A minibinder against a DJ-1/PfpI domain-containing protein

The target, a DJ-1/PfpI domain-containing protein from Bacillota, had this sequence: MNYLILLTGCGLGDGSAIEEAICTYISLDKYNINYTPIAENIEKPSVNHYNNLESEYRNLLIESARIGRGKIANIKDIDIKEFDGLIIIGGLGIIKNTIDSEELEDMINFFIESNKPVGAMCAAIDFLNRYYDMSSIKSIAKTLKQSEAYHDVNANIFYTPAFRAGANLFEIQKGIDEIVYLMISN

The starting binder, 90 residues long, was: QKKTREEVKEDILKEIYEELNEEGRKLFKEIKELTKKNSEFKEVEDYGFYAFLLLHQYAISGDNKEQEEILELIKKLIKIMREKIEKAKQ

Computed backbone of the complex, before any changes:
């Protein structure tokens, strides 16, 4: 079993939420699931997370490689048909860095049309709303605790709110572990 | 059937506005006015979009302390945007 993990940079403000990515890697290791983090090889404006000011352009693939000790692939070098599932990490990068990406659109459509499991957390549900109507999931998500997950059987999408329901990292880890556990059974 | 970049951004902004409380909507309108009136300045437009995304995080955050910190950051970004506009007009 082999999962893709979509990253969009490094850090909440201009990329993937580091905490959410690491919790995901911990959970995949717990279940002995092989995974490949991926990112686009593109340049985007960054944010200085110390002072929260906009900073120089940075490469998403290079920055995403900082998460998980350099284990990553360029999305263009991946045959997505060989993967069993997709997990989309939250953070503002999944929204701001992806507005016109045809490659990401093609990947999302492939996993949804194939009925392969797609995991999402925090802001990733807002990204998915571009491709599948997430209004039902978003309504249910407002009632979820950080440790809880929801499965939309129609699109085979798994959601946990992560930081959207609170800031407790231990509870966030439980919610991420729950979507990974549910995805491997579906 | 494919949406343009600007159409996607407008959809994002509409969704954000709908989730905001009254205070957030006031800030949203202020950012919108600044970016609309100064659309020729790319840096102002980029800061504006980032401020809108922080407004979204403010609206959906499950933590009051995080919400307070985000709100203060947004106010700081608006101040920076105004300063950059003022400097560019000199």
């Amino acid at each position: 079993m082999n999962y893709l993990i979509l990253l969009t940079g490094c850090g909440l403000g201009d990329g993937s939420a580091i905490e959410e990515a690491i919790c995901t890697y911990i959970s995949l290791d717990k279940y002995n699931i092989n995974y490949t983090p991926i990112a686009e090889n593109i340049e985007k404006p960054s944010v200085n997370h110390y002072n929260n000011l906009e900073s120089e352009y940075r490469n998403l693939l290079i920055e995403s490689a900082r998460i998980g000790r350099g284990k990553i692939a360029n999305i263009k070098d991946i045959d997505i048909k060989e993967f069993d599932g997709l997990i989309i990490i939250g953070g503002l990068g999944i929204i701001k860095n992806t507005i016109d990406s045809e490659e990401l659109e093609d990947m999302i459509n492939f996993f949804i049309e194939s009925n392969k499991p797609v995991g999402a957390m925090c802001a990733a549900i807002d990204f998915l709303n571009r491709y599948y109507d997430m209004s039902s999931i978003k309504s249910i998500a407002k009632t979820l605790k950080q440790s809880e997950a929801y499965h939309d059987v129609n699109a085979n999408i798994f959601y946990t709110p992560a930081f959207r329901a609170g800031a407790n990292l231990f509870e966030i880890q439980k919610g991420i572990d729950e979507i990974v556990y549910l995805m491997i059974s579906n | 059937q494919k949406k343009t970049r600007e159409e996607v951004k407008e959809d994002i902004l509409k969704e954000i506005y709908e989730e905001l409380n009254e205070e957030g909507r006031k800030l949203f309108k202020e950012i919108k006015e600044l970016t609309k009136k100064n659309s020729e300045f790319k840096e102002v437009e980029d800061y504006g979009f980032y401020a809108f995304l922080l407004l979204h995080q403010y609206a959906i955050s499950g933590d009051n302390k995080e919400q307070e910190e985000i709100l203060e950051l947004i106010k700081k970004l608006i101040k920076i945007m105004r300063e950059k506009i003022e400097k560019a007009k000199q």

The site ran from a target loop bearing Asn52 and Glu54, across the helical residues Leu92, Ile95 and Ile99, to a charged region around Asp126 and Arg164. The binder met it with its first, third and fourth helices. All structures and outcomes here were predicted, and none was measured. Each mutant was made from, and compared with, the best design so far, called the reference.

The first mutant combined V8W and Y50L. Val8, in the binder's first helix, lay against the target's Ile99 and Arg130, and Tyr50, in the third, against target Val47. The mutant was predicted to bind less favorably than the reference. Trp8 additionally reached target Asp100 and Tyr131, while Leu50 traded Val47 for target Leu53. Either substitution could have been responsible.

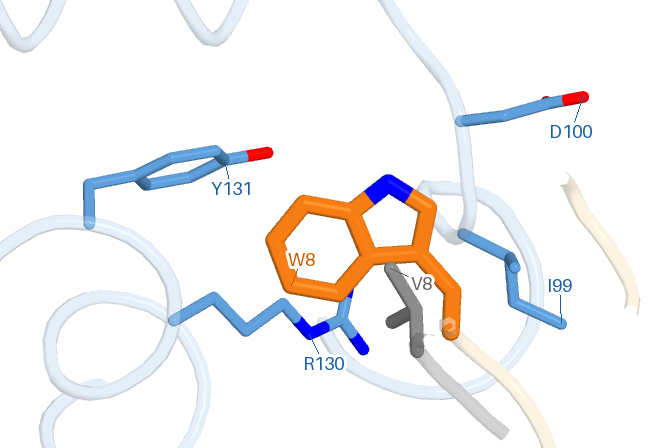
V8W near target Ile99, Asp100, Arg130 and Tyr131, with the old side chain gray, the new one orange and target residues blue. The close-ups each come from a single predicted structure, whose polar contacts are dashed; the description keeps to bonds found in a majority of the models.

L53E replaced a third-helix leucine nestled among the target's Leu92, Ile95 and Lys96. Modeling suggested much looser binding, and no reliable pose emerged. Burying a carboxylate against this largely nonpolar patch probably cost too much in lost hydration.

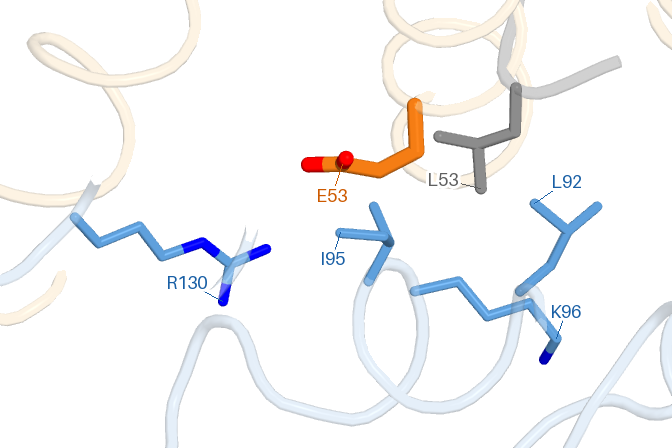
L53E with target Leu92, Ile95, Lys96 and Arg130.

I60V removed a carbon from a third-helix residue resting on target Arg164. It was expected to improve binding and became the reference. Valine touched the same arginine, so the contacts did not explain the gain.

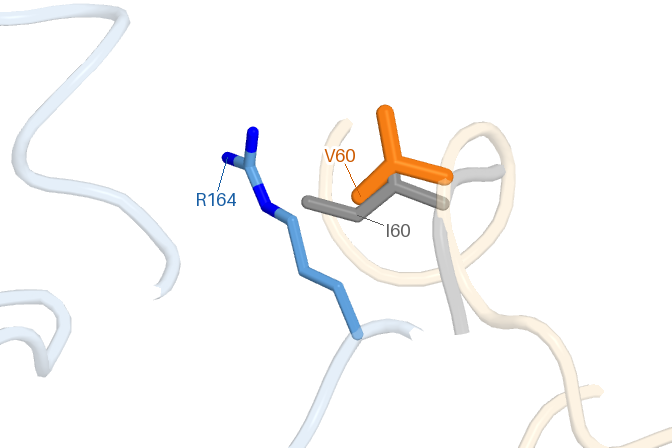
I60V beside target Arg164.

V8Y was paired with D46H. Val8 touched target Ile99 and Arg130, and third-helix Asp46 sat near the like charge of target Glu54. The prediction pointed to a loss of affinity. Tyr8 kept both partners, His46 leaned on target Pro45, and binder Tyr50 gained a hydrogen bond to target Asn52. Both losing pairs so far had put a large ring at position 8, making bulk there a suspect.

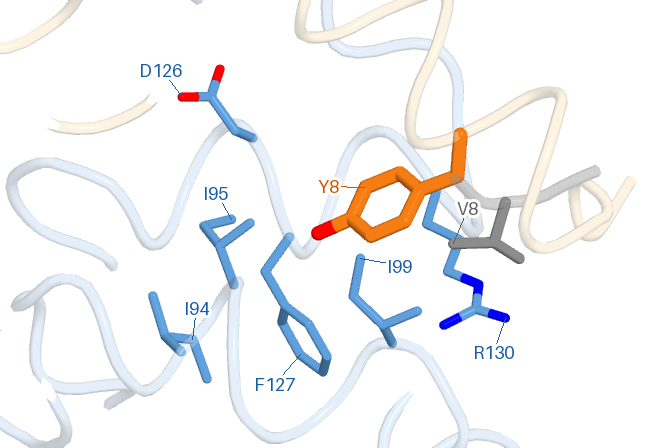
V8Y among target Ile95, Ile99, Asp126 and Arg130.

Q57P altered a third-helix glutamine lying against target Leu92. The mutant was predicted to bind far less readily. Pro57 made no lasting contact, and binder Leu53 lost target Ile95. Proline lacks a backbone amide hydrogen and probably distorted the helix.

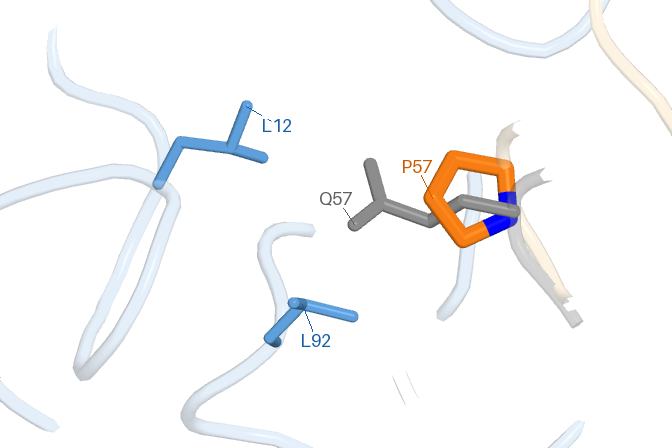
Q57P near target Leu12 and Leu92.

Y50M exchanged the ring that now touched target Val47 and Leu92 for a flexible chain. Computed binding was less favorable. Met50 met target Lys96 instead. Like leucine earlier, it left Val47, suggesting that an aliphatic chain could not fill the ring's place.

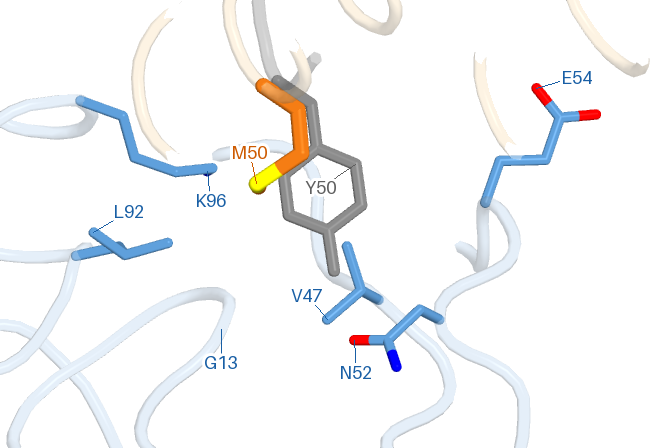
Y50M with target Val47, Leu92 and Lys96.

E15D and V60L came together. First-helix Glu15 formed a salt bridge with target Lys138 while lying near target Asp126, and Val60 rested on target Arg164. The modeled complex indicated looser binding. Asp15 lost the bridge and only grazed target Asn129, while Leu60 stayed on Arg164. The shorter acid, the larger leucine or both may have been at fault.

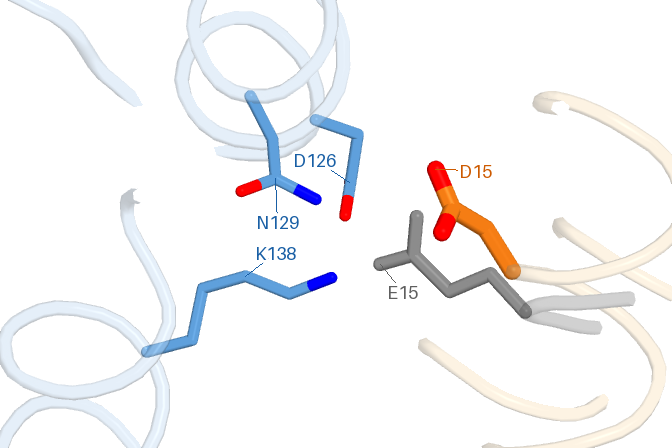
E15D near target Asp126, Asn129 and Lys138.

Q57E placed a charge on the residue adjoining target Leu92. Binding was expected to improve, and the substitution was kept. Glu57 retained Leu92 and formed a salt bridge with target Arg164, which apparently outweighed the repulsion from nearby target Asp126.

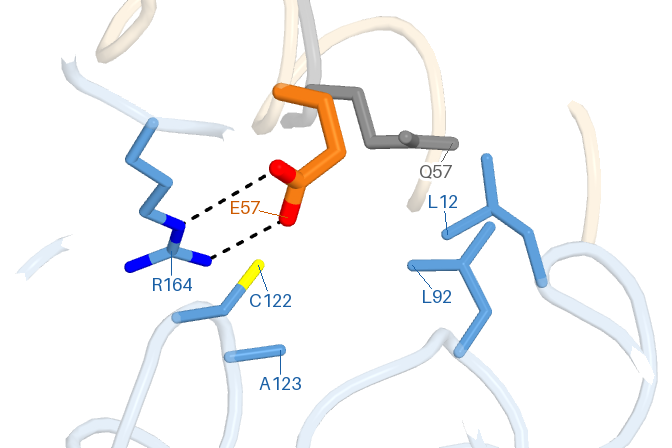
Q57E with target Leu92, Cys122, Ala123 and Arg164.

D46H returned alongside E66Q. Asp46 lay against target Glu54, and Glu66, in the fourth helix, brushed target Ala167. The calculation signaled a gain in affinity, and both were carried forward. His46 settled on target Pro45, and Gln66 hydrogen-bonded to the backbone of target Phe163. Relieved repulsion and the new bond were both plausible causes, but neither substitution was tested alone.

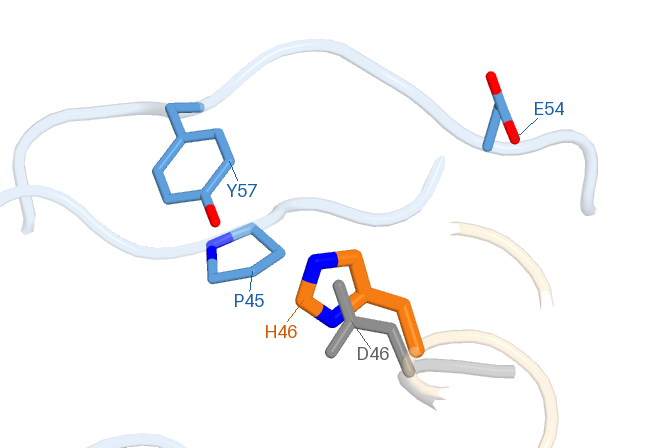
D46H near target Pro45, Glu54 and Tyr57.

I12S put a small polar group where a first-helix isoleucine met target Ile95. The mutant was predicted to bind less readily. Ser12 held no steady contact, probably leaving part of the hydrophobic patch uncovered.

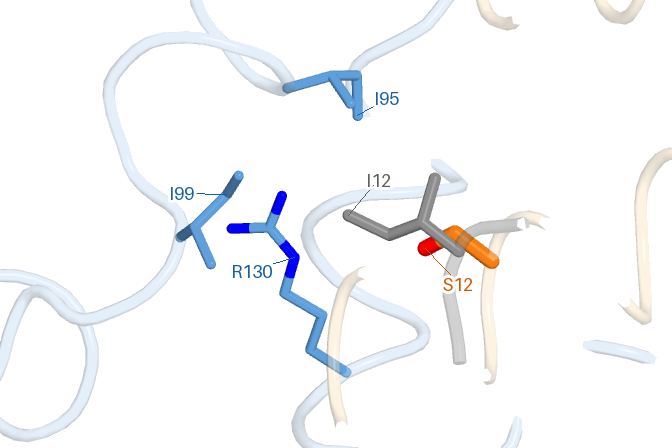
I12S with target Ile95, Ile99 and Arg130.

Y47F removed the hydroxyl from a third-helix tyrosine that lay on target Leu53 and Glu54 and hydrogen-bonded to the latter's backbone. The mutant was computed to bind about as favorably as the reference and was not adopted. Phe47 only skimmed that loop, so the hydrogen bond seemed dispensable.

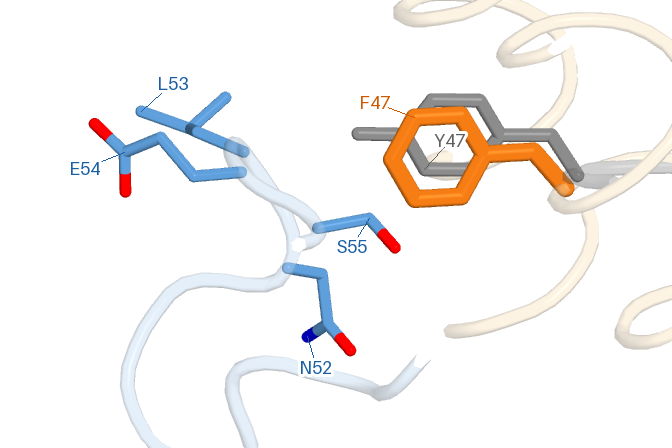
Y47F beside target Asn52, Leu53, Glu54 and Ser55.

E57D shortened the acid that touched target Leu92 and paired with target Arg164. Modeling suggested looser binding. Asp57 scarcely reached either partner, implying that the charge was useful only on a long enough side chain.

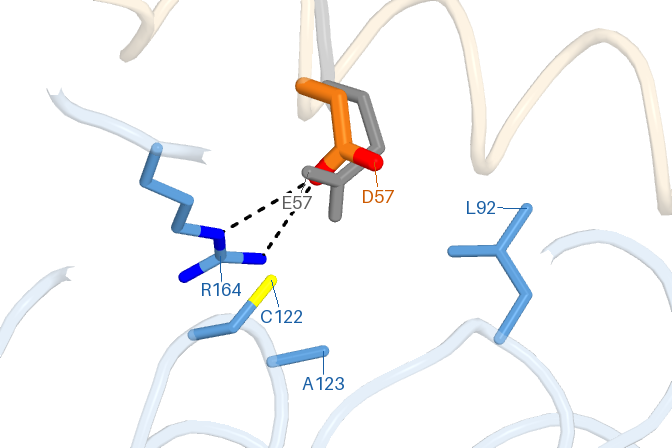
E57D with target Leu92, Cys122, Ala123 and Arg164.

V8K introduced a positive charge at the valine touching target Ile99 and Arg130. It was expected to leave binding about as it was, and the reference stood. Lys8 kept only Ile99, perhaps because its slender hydrocarbon stem could substitute for valine there.

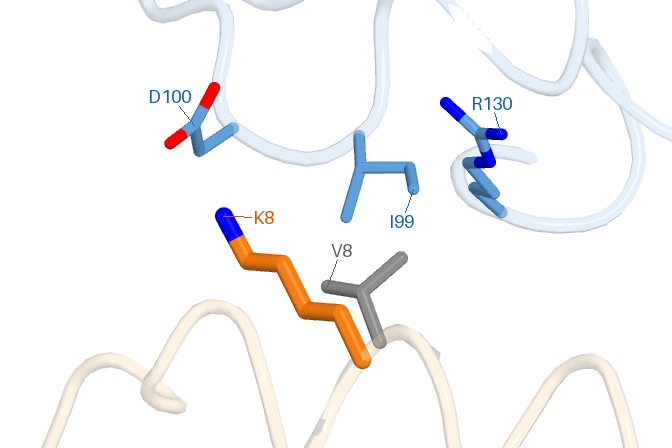
V8K near target Ile99, Asp100 and Arg130.

Y47S removed the whole ring from its place on target Leu53 and Glu54. The prediction showed no appreciable change in affinity, and tyrosine was retained. Ser47 made only glancing contact with Glu54, so the ring too appeared to contribute little.

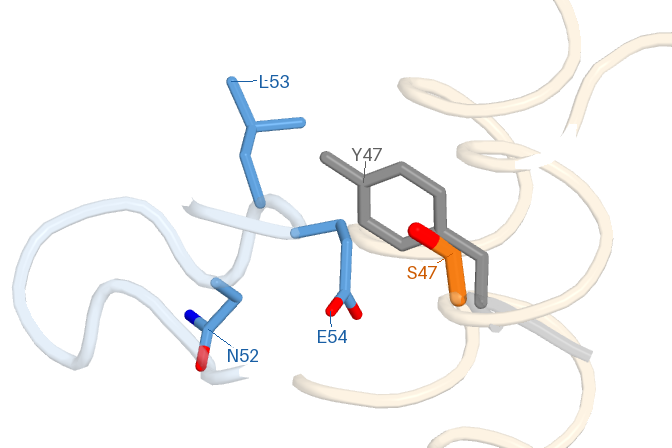
Y47S beside target Asn52, Leu53 and Glu54.

Y47L offered a branched aliphatic chain to the same two target residues. The mutant was predicted to bind much as before and was set aside. Leu47 rested on target Leu53 alone, again suggesting a permissive position.

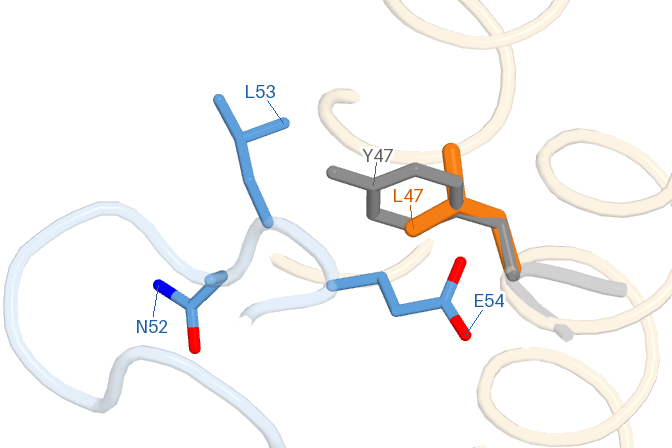
Y47L beside target Asn52, Leu53 and Glu54.

Y47F was then combined with H56N. Tyr47 still lay on target Leu53 and Glu54, and third-helix His56 only brushed target Asp126 and Arg164. Computed binding was more favorable, and the pair became the reference. Asn56 hydrogen-bonded to Asp126, Phe47 lay on target Asn52 and Glu54, and binder Lys84 gained a hydrogen bond to the backbone of target Leu53. Because Y47F alone had been neutral, the gain probably depended on the asparagine, whose amide suits a carboxylate partner.

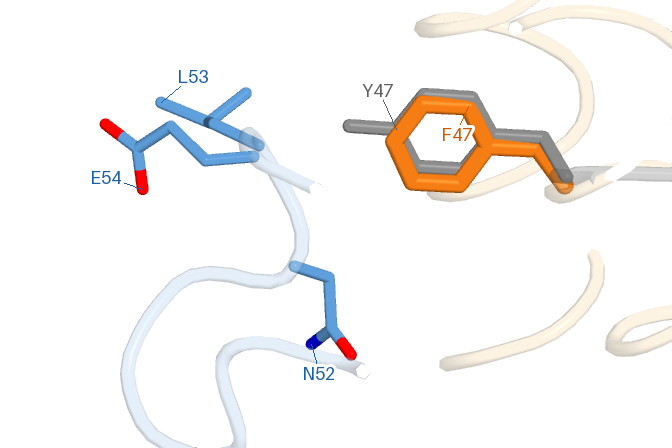
Y47F, in the double mutant, beside target Asn52, Leu53 and Glu54.

G62Q added a side chain to a loop glycine that shared a backbone hydrogen bond with target Arg164. The modeled complex suggested essentially unchanged binding, and glycine stayed. Gln62 kept that bond and added others to the backbone of target Ala141, Lys142 and Leu144, while binder Gln66 lost target Ala167. The new bonds may merely have replaced bonds to water.

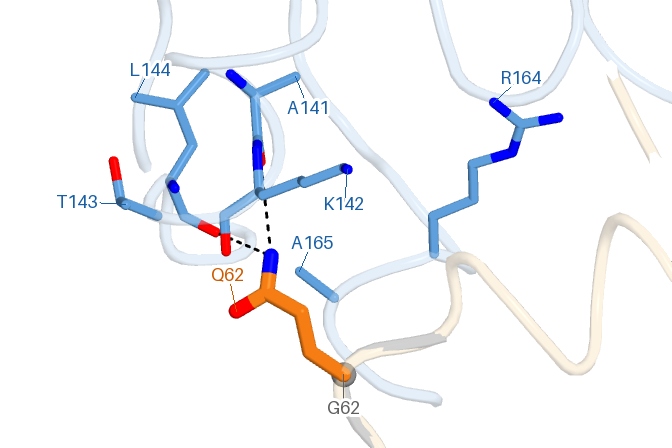
G62Q with target Ala141, Lys142, Leu144 and Arg164.

R5F replaced a first-helix arginine that lay on target Ile99 and formed a salt bridge with target Asp100, despite the nearby target Lys44. It was expected to weaken binding greatly, and no dependable pose was found. Arginine probably served as an anchor, supplying a charge that phenylalanine could not.

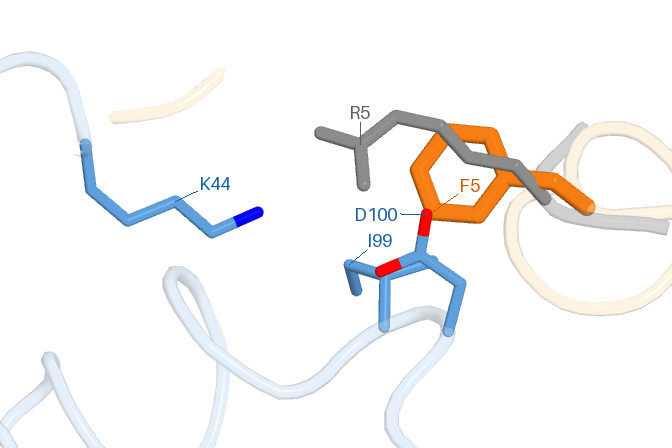
R5F laid onto the earlier design's pose, near target Lys44, Ile99 and Asp100.

The best design carried D46H, Y47F, H56N, Q57E, I60V and E66Q. It was predicted to bind far better than the starting design, with a confidently modeled interface, and had this sequence: QKKTREEVKEDILKEIYEELNEEGRKLFKEIKELTKKNSEFKEVEHFGFYAFLLLNEYAVSGDNKQQEEILELIKKLIKIMREKIEKAKQ

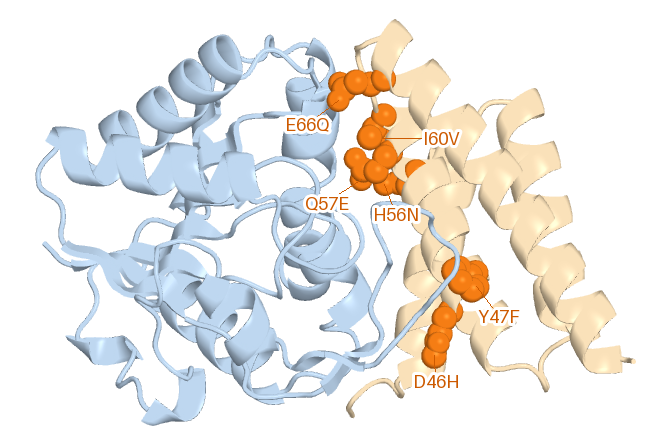
The final complex, with the target pale blue, the binder pale orange and side chains that differ from the start as orange spheres.

The predictions favored a hydrophobic center, with binder Leu53 and Ile12 covering the target's patch of Leu92 and Ile95, and the ring of Tyr50 alongside. Around it they favored polar groups of the right kind and reach: Arg5 for target Asp100, Asn56 for target Asp126, and Glu57 for target Arg164. Valine was preferred to isoleucine at binder position 60, and His46 and Gln66 were favored as a pair. Position 47 accepted varied side chains, position 62 tolerated glutamine, and position 8 tolerated lysine, although large rings there appeared only in losing pairs. The predictions argued against charged or small polar residues in the hydrophobic center, proline within the third helix, and any substitution that shortened or removed the salt-bridging side chains at positions 5 and 57.